# Designing a minibinder for bacterial inorganic pyrophosphatase

Target, a bacterial inorganic pyrophosphatase: MSFPAPFFKWRPHPWHGLEVGPDAPRLVYAYIELTPFDRVKYELDKKTGYLRVDRPNRTSSFAPTLYGFIPKTYCGDRVKAMMLGAKSGDSDPLDICVISERPINVGEVILKARVIGGLPMLDDNEADDKIIAILDNDAMWENVQDVSDLPVIMVNRLRHYFSTYKMLTPDEPPVKVSEAYGREHAEKVIEAAMADYAEQFGE

Starting binder: MRRRRARLIAEGEALLRTRRGRRVLLRMRGYFYDDGEDLRLLRVSLYTPEGKPYYTYTIAISERRDPEDVFRAMFRVAERYIREQ

Modelled complex:
């Protein structure tokens, strides 16, 4: 039942006011902050719910996929516990990379994403997982059920991007990005992030 | 042990009659979360007569706005909308 939107003059908060998804953890919503066409790092302003400029990119690299977060998720103690070597979660919503065959060059869009896996990432001792998903309705990738069904080059480009995007000079060490995990583990990470959200912000 | 919760800060209830004569119960609660820094969220939930939530709407509240005032504005808008159905 939908109560008609009499509240249209009040914008819902993208992190706290959008749903996790129509069938989470398998099918989630993603709020897109960056596209492969962006040369500026945008991020959610937690106070206002609008995207803000964080900084112009310092390297020449571009995100290889759409990139954003899953609403109503939080990387806290449960997410940390799933990452070997993590000392904490990063206290942000869970990040998601969304693959789309047709180019999307507009941020601040909401899309449905079909979860297929993720990248375990440890950044400054914080768990910083990147969920990997396919844009729902994508005909090119409709038969991909798990990250192992993707061409390996697509996964390798994501790993390369996240391991190197902070390296302005050759002397800077790469971020450690382990091998991708499959859909089943990614779904458990999402469920952990949903539970961490409920604990942190629930009623 | 849970450390953080949104707190109930307002509620409203009205038995309304639509333009077509239907009777509709509007039950609405406002929950406010404030982390003491910059984050201020108002969560508005609507309930069936049986007490089951069926609609939730969460917004950011600026420092200058009293969340109870915002809740009351939202309640008035919902009342008007229902009456015009």
């Amino acid at each position: 039942m939908s109560f008609p939107a009499p509240f249209f003059k009040w914008r819902p908060h993208p992190w706290h006011g959008l749903e996790v998804g129509p069938d989470a953890p398998r099918l989630v919503y993603a709020y897109i902050e960056l596209t492969p066409f962006d040369r500026v790092k945008y991020e959610l302003d937690k106070k206002t719910g609008y995207l803000r400029v964080d900084r112009p990119n310092r390297t020449s690299s571009f995100a290889p996929t759409l990139y954003g977060f899953i609403p109503k998720t939080y990387c806290g103690d449960r997410v940390k516990a799933m990452m070997l070597g993590a000392k904490s979660g990063d206290s942000d919503p869970l990040d998601i990379c969304v693959i789309s065959e047709r180019p999307i060059n507009v941020g601040e869009v909401i899309l449905k994403a079909r979860v297929i896996g993720g990248l375990p990432m440890l950044d400054d001792n914080e768990a910083d997982d990147k969920i990997i998903a396919i844009l729902d309705n994508d005909a090119m990738w409709e038969n991909v059920q798990d990250v192992s069904d993707l061409p390996v080059i697509m996964v390798n480009r994501l790993r390369h991007y996240f391991s190197t995007y902070k390296m302005l000079t050759p002397d800077e060490p790469p971020v450690k990005v382990s091998e991708a995990y499959g859909r089943e583990h990614a779904e458990k990470v999402i469920e952990a992030a949903m539970a961490d959200y409920a604990e942190q912000f629930g009623e | 042990m849970r450390r953080r919760r949104a707190r109930l800060i307002a509620e409203g209830e009205a038995l309304l009659r639509t333009r077509r004569g239907r009777r509709v119960l509007l039950r609405m609660r406002g929950y406010f979360y404030d982390d003491g820094e910059d984050l201020r969220l108002l969560r508005v939930s609507l309930y069936t007569p049986e007490g089951k939530p069926y609609y939730t709407y969460t917004i950011a509240i600026s420092e200058r706005r009293d969340p109870e005032d915002v809740f009351r504005a939202m309640f008035r808008v919902a009342e008007r909308y229902i009456r015009e159905q």

Every structure and every change in binding described here was computed, not measured.

## The fourth strand and the target's two ends

With Tyr57→Leu and Val77→Glu, the first candidate's predicted affinity stayed about where it was. On the binder's fourth strand, leucine kept tyrosine's packing against the target's Phe7, Trp10 and Pro12 but lost its hydrogen bonds to the target backbone. On the binder's helix, Glu77 gave up valine's packing on the target's Pro6 and Trp10. These losses had little apparent cost, and the starting design remained the running best.

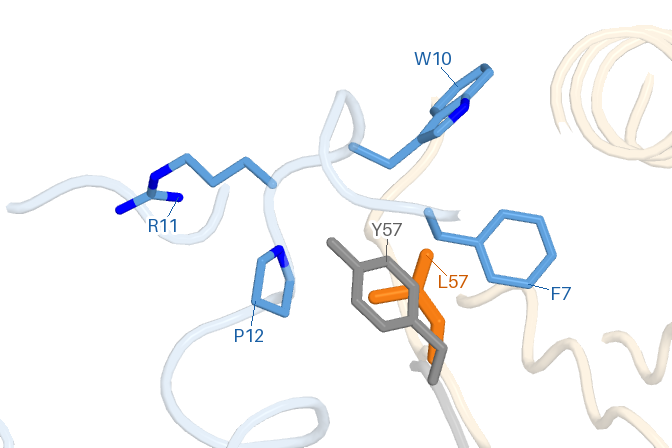
Tyr57→Leu beside the target's Phe7, Trp10 and Pro12, with the old side chain gray, the new one orange and target residues blue. Only one of the repeated predictions is pictured each time, with dashes for its possible hydrogen bonds; the text counts only contacts that most of the models share.

The combination of Ala6→Leu, Leu39→Gln and Ser45→Arg greatly strengthened the predicted interaction. All three positions had made little or no contact. Now the binder's loop residue Leu6 packed on the target's Phe201 and made a backbone hydrogen bond with its Gly202. On the third strand, Gln39 hydrogen-bonded to the target's His16 and leaned on its Lys46, while Arg45 formed a salt bridge with its Glu203. Any of these could have contributed, and all three entered the new running best.

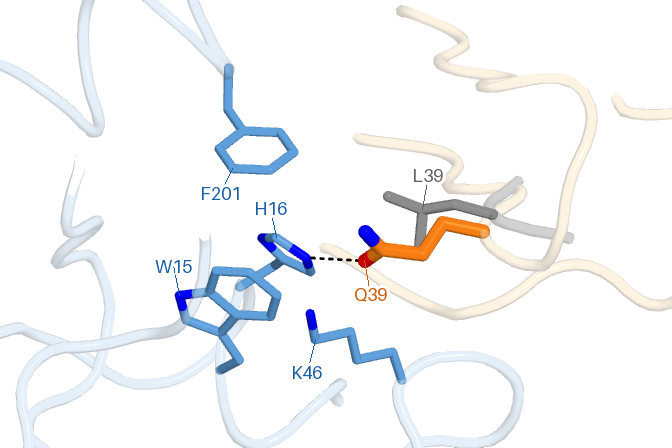
Leu39→Gln with the target's Trp15, His16, Lys46 and Phe201.

For Arg5→Phe, Leu41→Lys and Tyr57→Arg, the computed verdict was far worse. No reliable bound arrangement emerged. The binder's Arg5 had only grazed the target, but Leu41 had rested on the target's His13 and His16, and Tyr57 on its Pro4, Phe7, Trp10 and Pro12. Putting positive charges against those rings may have been the trouble.

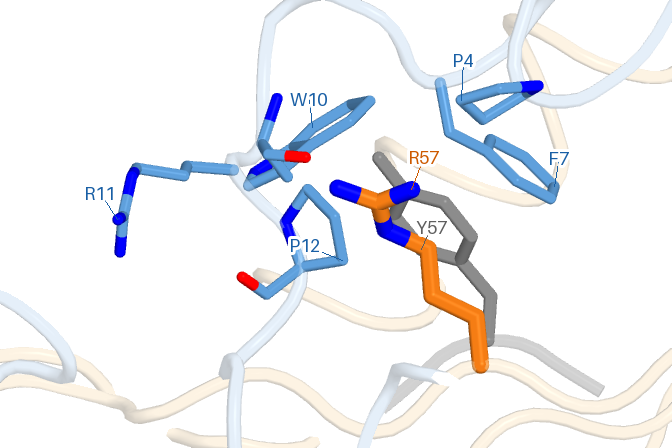
Tyr57→Arg, laid onto the earlier design's pose, near the target's Pro4, Phe7, Trp10 and Pro12.

## Around the target's lysines and histidines

The variant with Asp38→Glu, Leu46→Met and Ala73→Glu was predicted to bind about as well as the running best. In a binder loop, the longer Glu38 reached the target's Lys46. On the helix, Glu73 formed a salt bridge with the target's Lys9 while still packing on its Trp10. Met46 found no lasting partner, and the binder's Leu6 lost its hold on the target's Phe201 and Gly202, perhaps offsetting the gains. Nothing was carried forward.

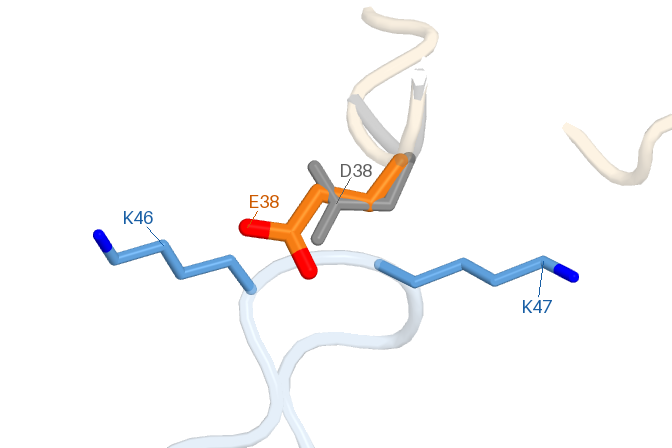
Asp38→Glu next to the target's Lys46 and Lys47.

Taken together, Asp38→Ala, Glu63→Lys and Ala78→Phe were unfavorable in the prediction. The binder's Glu63 had formed a salt bridge with the target's Lys47, so lysine turned an attraction into a likely repulsion. Phe78 on the helix touched the target's Pro6 instead of Phe7, and the binder's Met74 lost Phe7 too. Ala38, like the aspartate before it, made little contact.

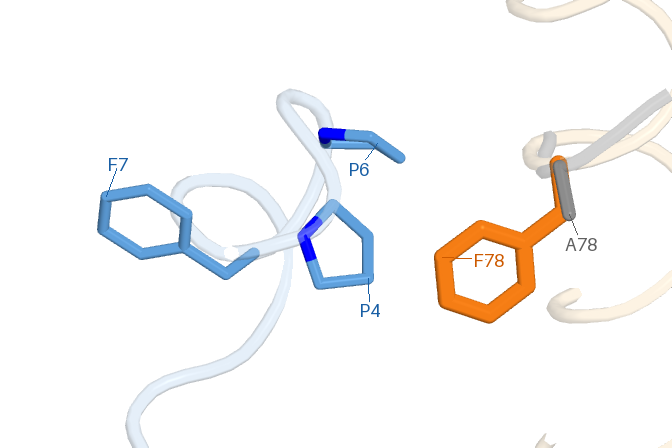
Ala78→Phe with the target's Pro4, Pro6 and Phe7.

Versus the running best, a candidate with Leu41→Met, Arg45→Gly and Thr58→Glu was expected to bind far worse. The model could not place it on the target with confidence. Glycine removed the side chain that paired with the target's Glu203, and the other two substitutions altered residues lying against its His13 and His16. The binder's Thr58 had hydrogen-bonded to the backbone of both histidines, and glutamate generally suits a strand less well than threonine does.

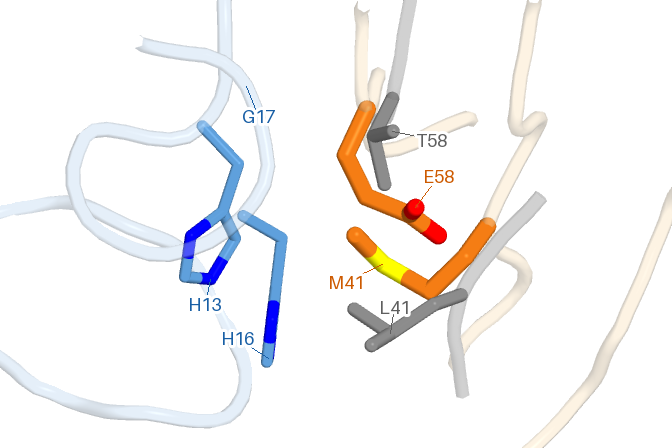
Thr58→Glu and Leu41→Met beside the target's His13, His16 and Gly17.

With only Asp38→Glu and Leu46→Met, predicted affinity held roughly steady. The binder's Glu38 again packed on the target's Lys46, but it also came near the like-charged Asp45 of the target. The binder's Met46 and Met28 both picked up the target's Phe7. The extra packing brought no clear benefit, and the running best stood.

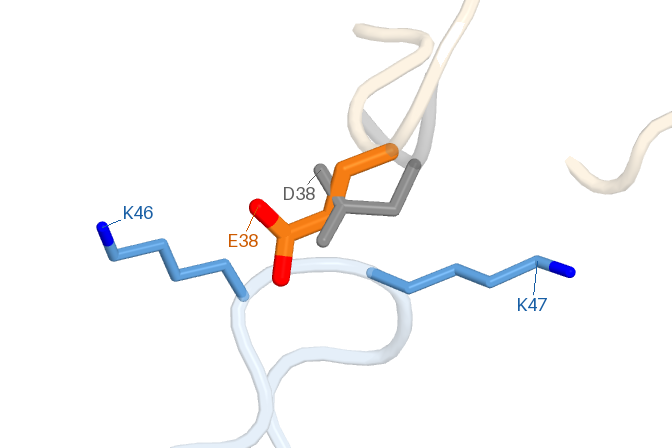
Asp38→Glu alongside the target's Lys46 and Lys47.

## The binder's strands and neighboring loops

Leu6→Ala, Tyr57→Pro and Ala78→Ile together sharply weakened the modelled interaction. Alanine surrendered the contacts with the target's Phe201 and Gly202. Pro57 touched only the target's Phe3, losing all of tyrosine's packing and hydrogen bonds. Proline also lacks a backbone NH and tends to distort strands, a plausible further cost. Ile78 reached both Pro6 and Phe7 of the target, but the binder's Tyr55 lost Phe7.

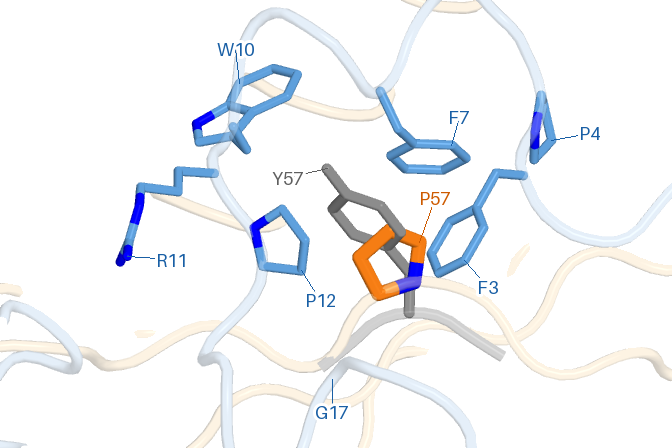
Tyr57→Pro with the target's Phe3, Pro4, Phe7, Trp10 and Pro12.

The prediction for Leu41→Met, Ala60→Gly and Ala73→Tyr came out far worse. There was no trustworthy complex to inspect. The two binder alanines had packed on the target's Thr48 and Trp10 respectively, so glycine may have loosened the fourth strand while tyrosine crowded the tryptophan. Leu41 had again been replaced in a candidate that could not be placed, though never on its own.

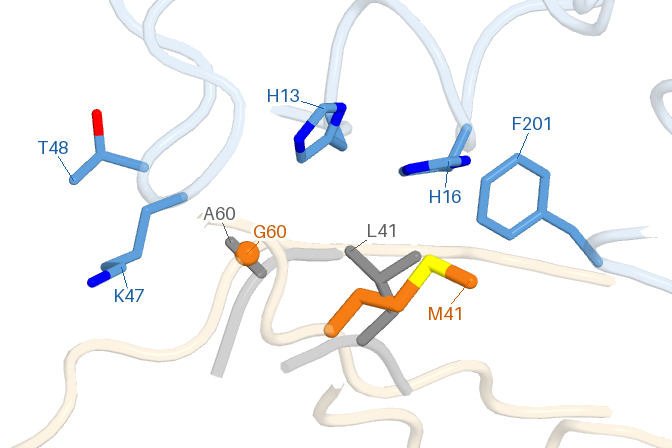
Leu41→Met and Ala60→Gly near the target's His13, His16 and Thr48.

The variant carrying Asp38→Glu, Tyr57→His and Arg65→Gln bound better, according to the model. The binder's Glu38 packed on the target's Lys46. His57 kept the packing on the target's Phe7 and Pro12 and the hydrogen bond to its Trp10 backbone, but covered less surface than tyrosine. Position 65, in a binder loop, had no stable contact before or after. The contacts did not readily explain the gain, but this became the running best.

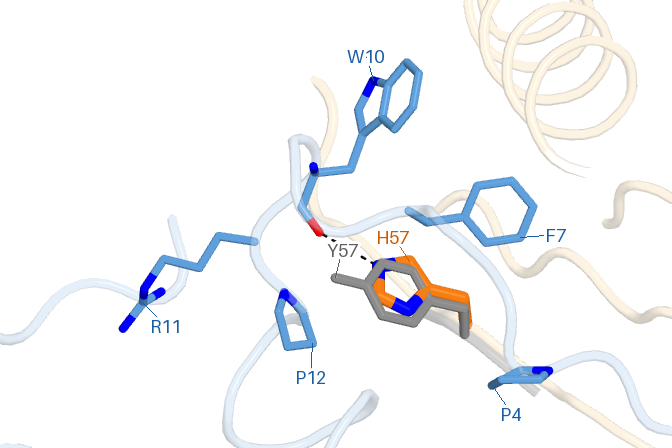
Tyr57→His beside the target's Pro4, Phe7, Trp10 and Pro12.

Leu46→Met, His57→Tyr and Ala73→Glu were, as a set, unfavorable for predicted binding. Locally they looked productive: Met46 packed on the target's Phe7, Tyr57 spread across its N-terminal rings, and Glu73 paired with its Lys9. Elsewhere, however, the binder's Arg3 lost a salt bridge to the target's Glu199, and the binder's Leu6 lost its hydrogen bond to the target's Gly202. Those losses may have outweighed the gains.

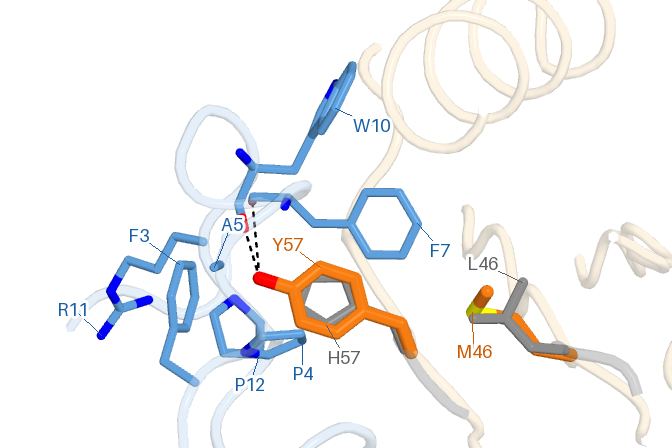
His57→Tyr and Leu46→Met with the target's Phe3, Pro4, Phe7, Trp10 and Pro12.

## The target's C-terminus and Thr48

Compared with the running best, Arg43→Tyr, His57→Met and Ala60→His gave far weaker predicted binding. The binder's position on the target became uncertain. On the third strand, Arg43 had hydrogen-bonded to the backbone of the target's Phe201 and formed a salt bridge with its Glu203, which tyrosine cannot do. Met57 removed a hydrogen-bonding ring, and His60 may have been too large for the space by the target's Thr48.

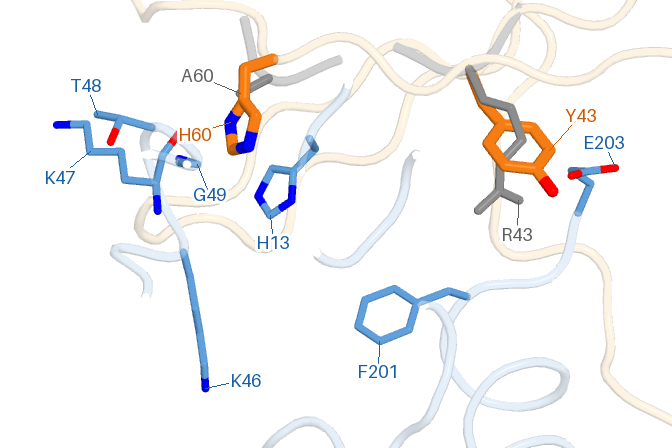
Ala60→His and Arg43→Tyr, laid onto the earlier design's pose, near the target's His13, Thr48, Phe201 and Glu203.

With Arg5→Leu, Glu38→Gly and Arg43→Leu, expected affinity fell steeply. Neither leucine made a lasting contact, and Gly38 no longer packed on the target's Lys46. Along with Arg43's bonds, the binder's Arg3, Leu6 and Tyr31 lost links to the target's Glu199, Gly202 and Glu203 respectively. This acidic tail probably needed positive partners, although no substitution was isolated.

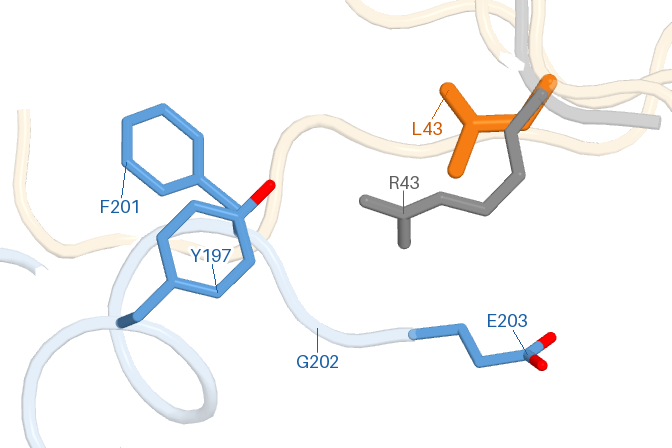
Arg43→Leu facing the target's Tyr197, Phe201, Gly202 and Glu203.

Tyr54→Phe, Ala60→Val and Ile82→Leu weakened the predicted interaction. Yet each added packing: Phe54 on the fourth strand and Leu82 on the helix both met the target's Phe3, and Val60 touched its His13 as well as Thr48. The contacts offered no clear reason for the decline.

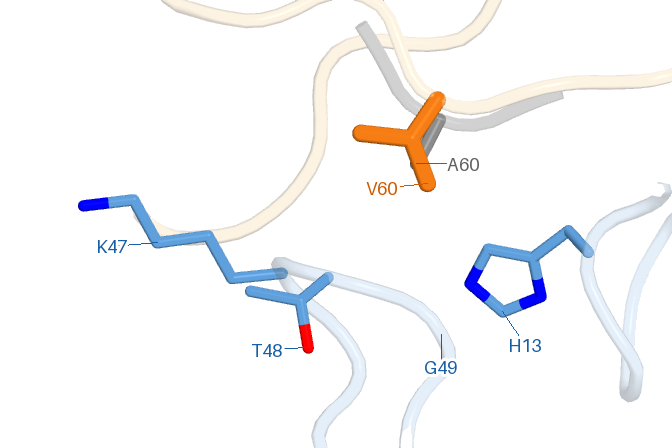
Ala60→Val among the target's His13, Lys47, Thr48 and Gly49.

## The target's N-terminal rings

For Leu46→Val and Tyr55→Val, the computed call was little difference. Both valines packed on the target's Phe7, which the binder's Leu46 had only brushed, while position 55 lost its contact with the target's Ala5. Smaller nonpolar side chains seemed tolerable here, but neither was kept.

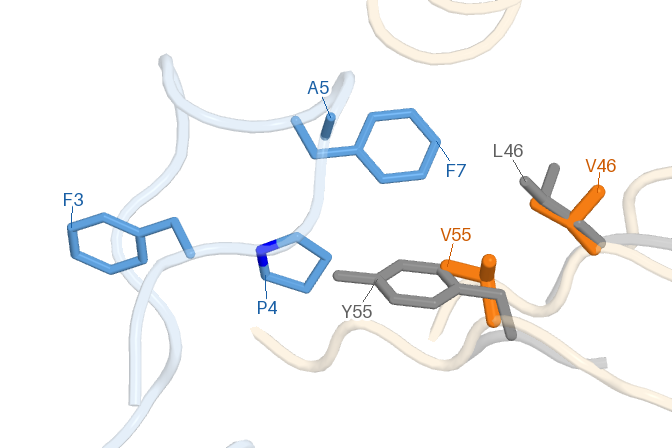
Tyr55→Val and Leu46→Val with the target's Phe3, Pro4, Ala5 and Phe7.

The His57→Tyr and Ala73→Glu variant was predicted to bind better, and it became the running best. Tyr57 packed on the target's Phe3, Pro4, Phe7, Trp10 and Pro12, and hydrogen-bonded to the backbone of both Phe7 and Trp10. Glu73 added the salt bridge to the target's Lys9, and the binder's Leu46 and Tyr81 reached the target's Met1. The same pair had scored worse alongside Leu46→Met, which points to methionine as a liability in this background, even though earlier candidates had tolerated it.

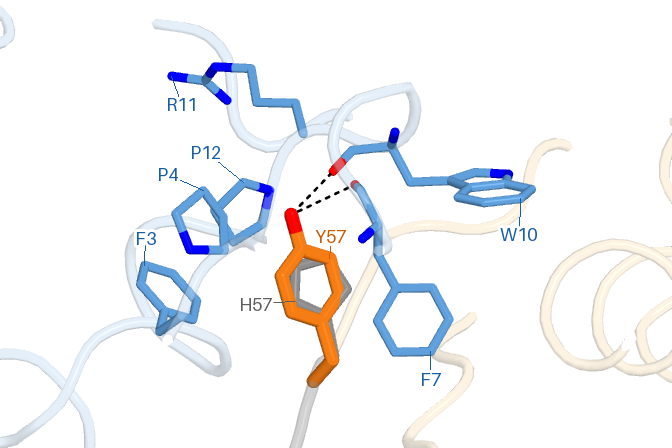
His57→Tyr against the target's Phe3, Pro4, Phe7, Trp10 and Pro12.

The trio of Leu6→Phe, Tyr55→Asn and Ala78→Leu was strongly unfavorable in the model. Phe6 preserved leucine's contacts, but Asn55 barely reached the target, whereas tyrosine had packed on its Met1, Phe3 and Phe7 and hydrogen-bonded to its Ala5 backbone. Since valine had been tolerated earlier, the loss of nonpolar surface may have mattered more than size. Leu78, like the other large residues tried there, reached the target's Pro6, and the binder's Val44 lost the target's Phe7.

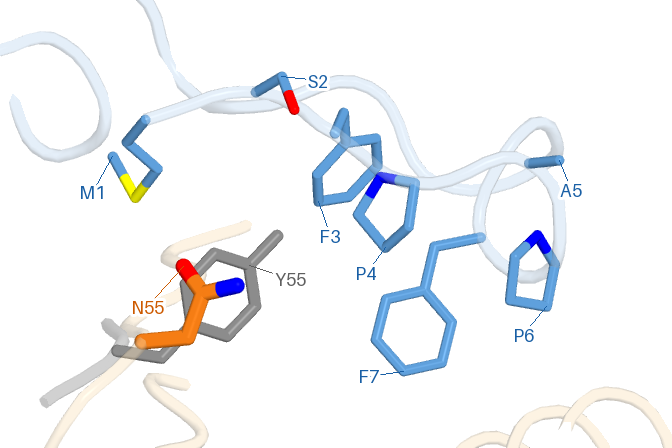
Tyr55→Asn along the target's N-terminus, from Met1 to Phe7.

Against the running best, Glu38→Asp, Arg45→Glu and Tyr57→Leu were expected to bind worse. The shorter Asp38 only skimmed the target's Lys46, and Leu57 kept just the packing on its Phe7 and Pro12. Glu45 put a negative charge beside the target's Glu203, and the binder's Leu6 and Tyr31 lost their contacts with that tail. Because a candidate with Leu57 had held level before, the charge reversal was the likelier cause.

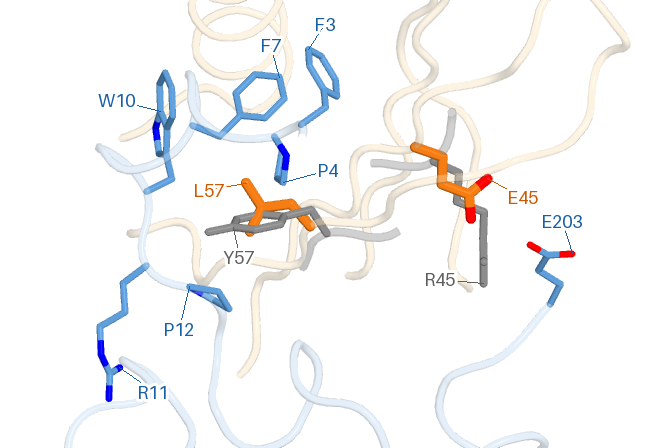
Tyr57→Leu and Arg45→Glu with the target's Phe7, Trp10, Pro12 and Glu203.

## What the target wants from a binder

The best design overall came from the His57→Tyr and Ala73→Glu candidate. It had a confidently modelled interface and was predicted to bind far better than the start. Its net substitutions were Ala6→Leu, Asp38→Glu, Leu39→Gln, Ser45→Arg, Arg65→Gln and Ala73→Glu.

Final binder: MRRRRLRLIAEGEALLRTRRGRRVLLRMRGYFYDDGEEQRLLRVRLYTPEGKPYYTYTIAISERQDPEDVFREMFRVAERYIREQ

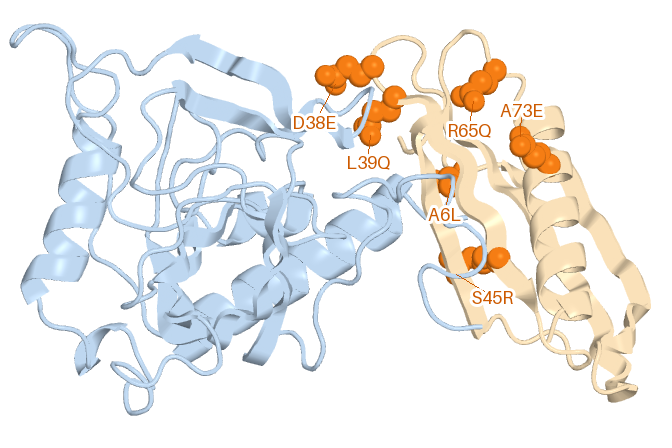
The final complex, with the target pale blue, the binder pale orange and side chains that differ from the start as orange spheres.

Substitutions always came in groups, so preferences at single positions are inferences. Against the target's N-terminal rings, especially Phe7 and Trp10, the predictions favor nonpolar packing from the binder's Tyr55, Tyr57, Ile59, Met74, Val77 and Tyr81. Position 57 also accommodated histidine and, in one setting, leucine. At the target's His13 and His16, they favor keeping the binder's Leu41 and Thr58, with Gln39 as a hydrogen-bond partner for His16.

Around the charged parts of the target, the predictions favor opposite charges. The binder's Arg43 and Arg45 meet the target's Glu203, with Leu6 packing on the nearby Phe201, while the binder's Glu38, Glu63 and Glu73 face the target's Lys46, Lys47 and Lys9 respectively.

The predictions argue against reversing the charge at binder positions 45 or 63, removing Arg43, placing proline or arginine at 57 or asparagine at 55, and replacing the small alanines at 60 and 78.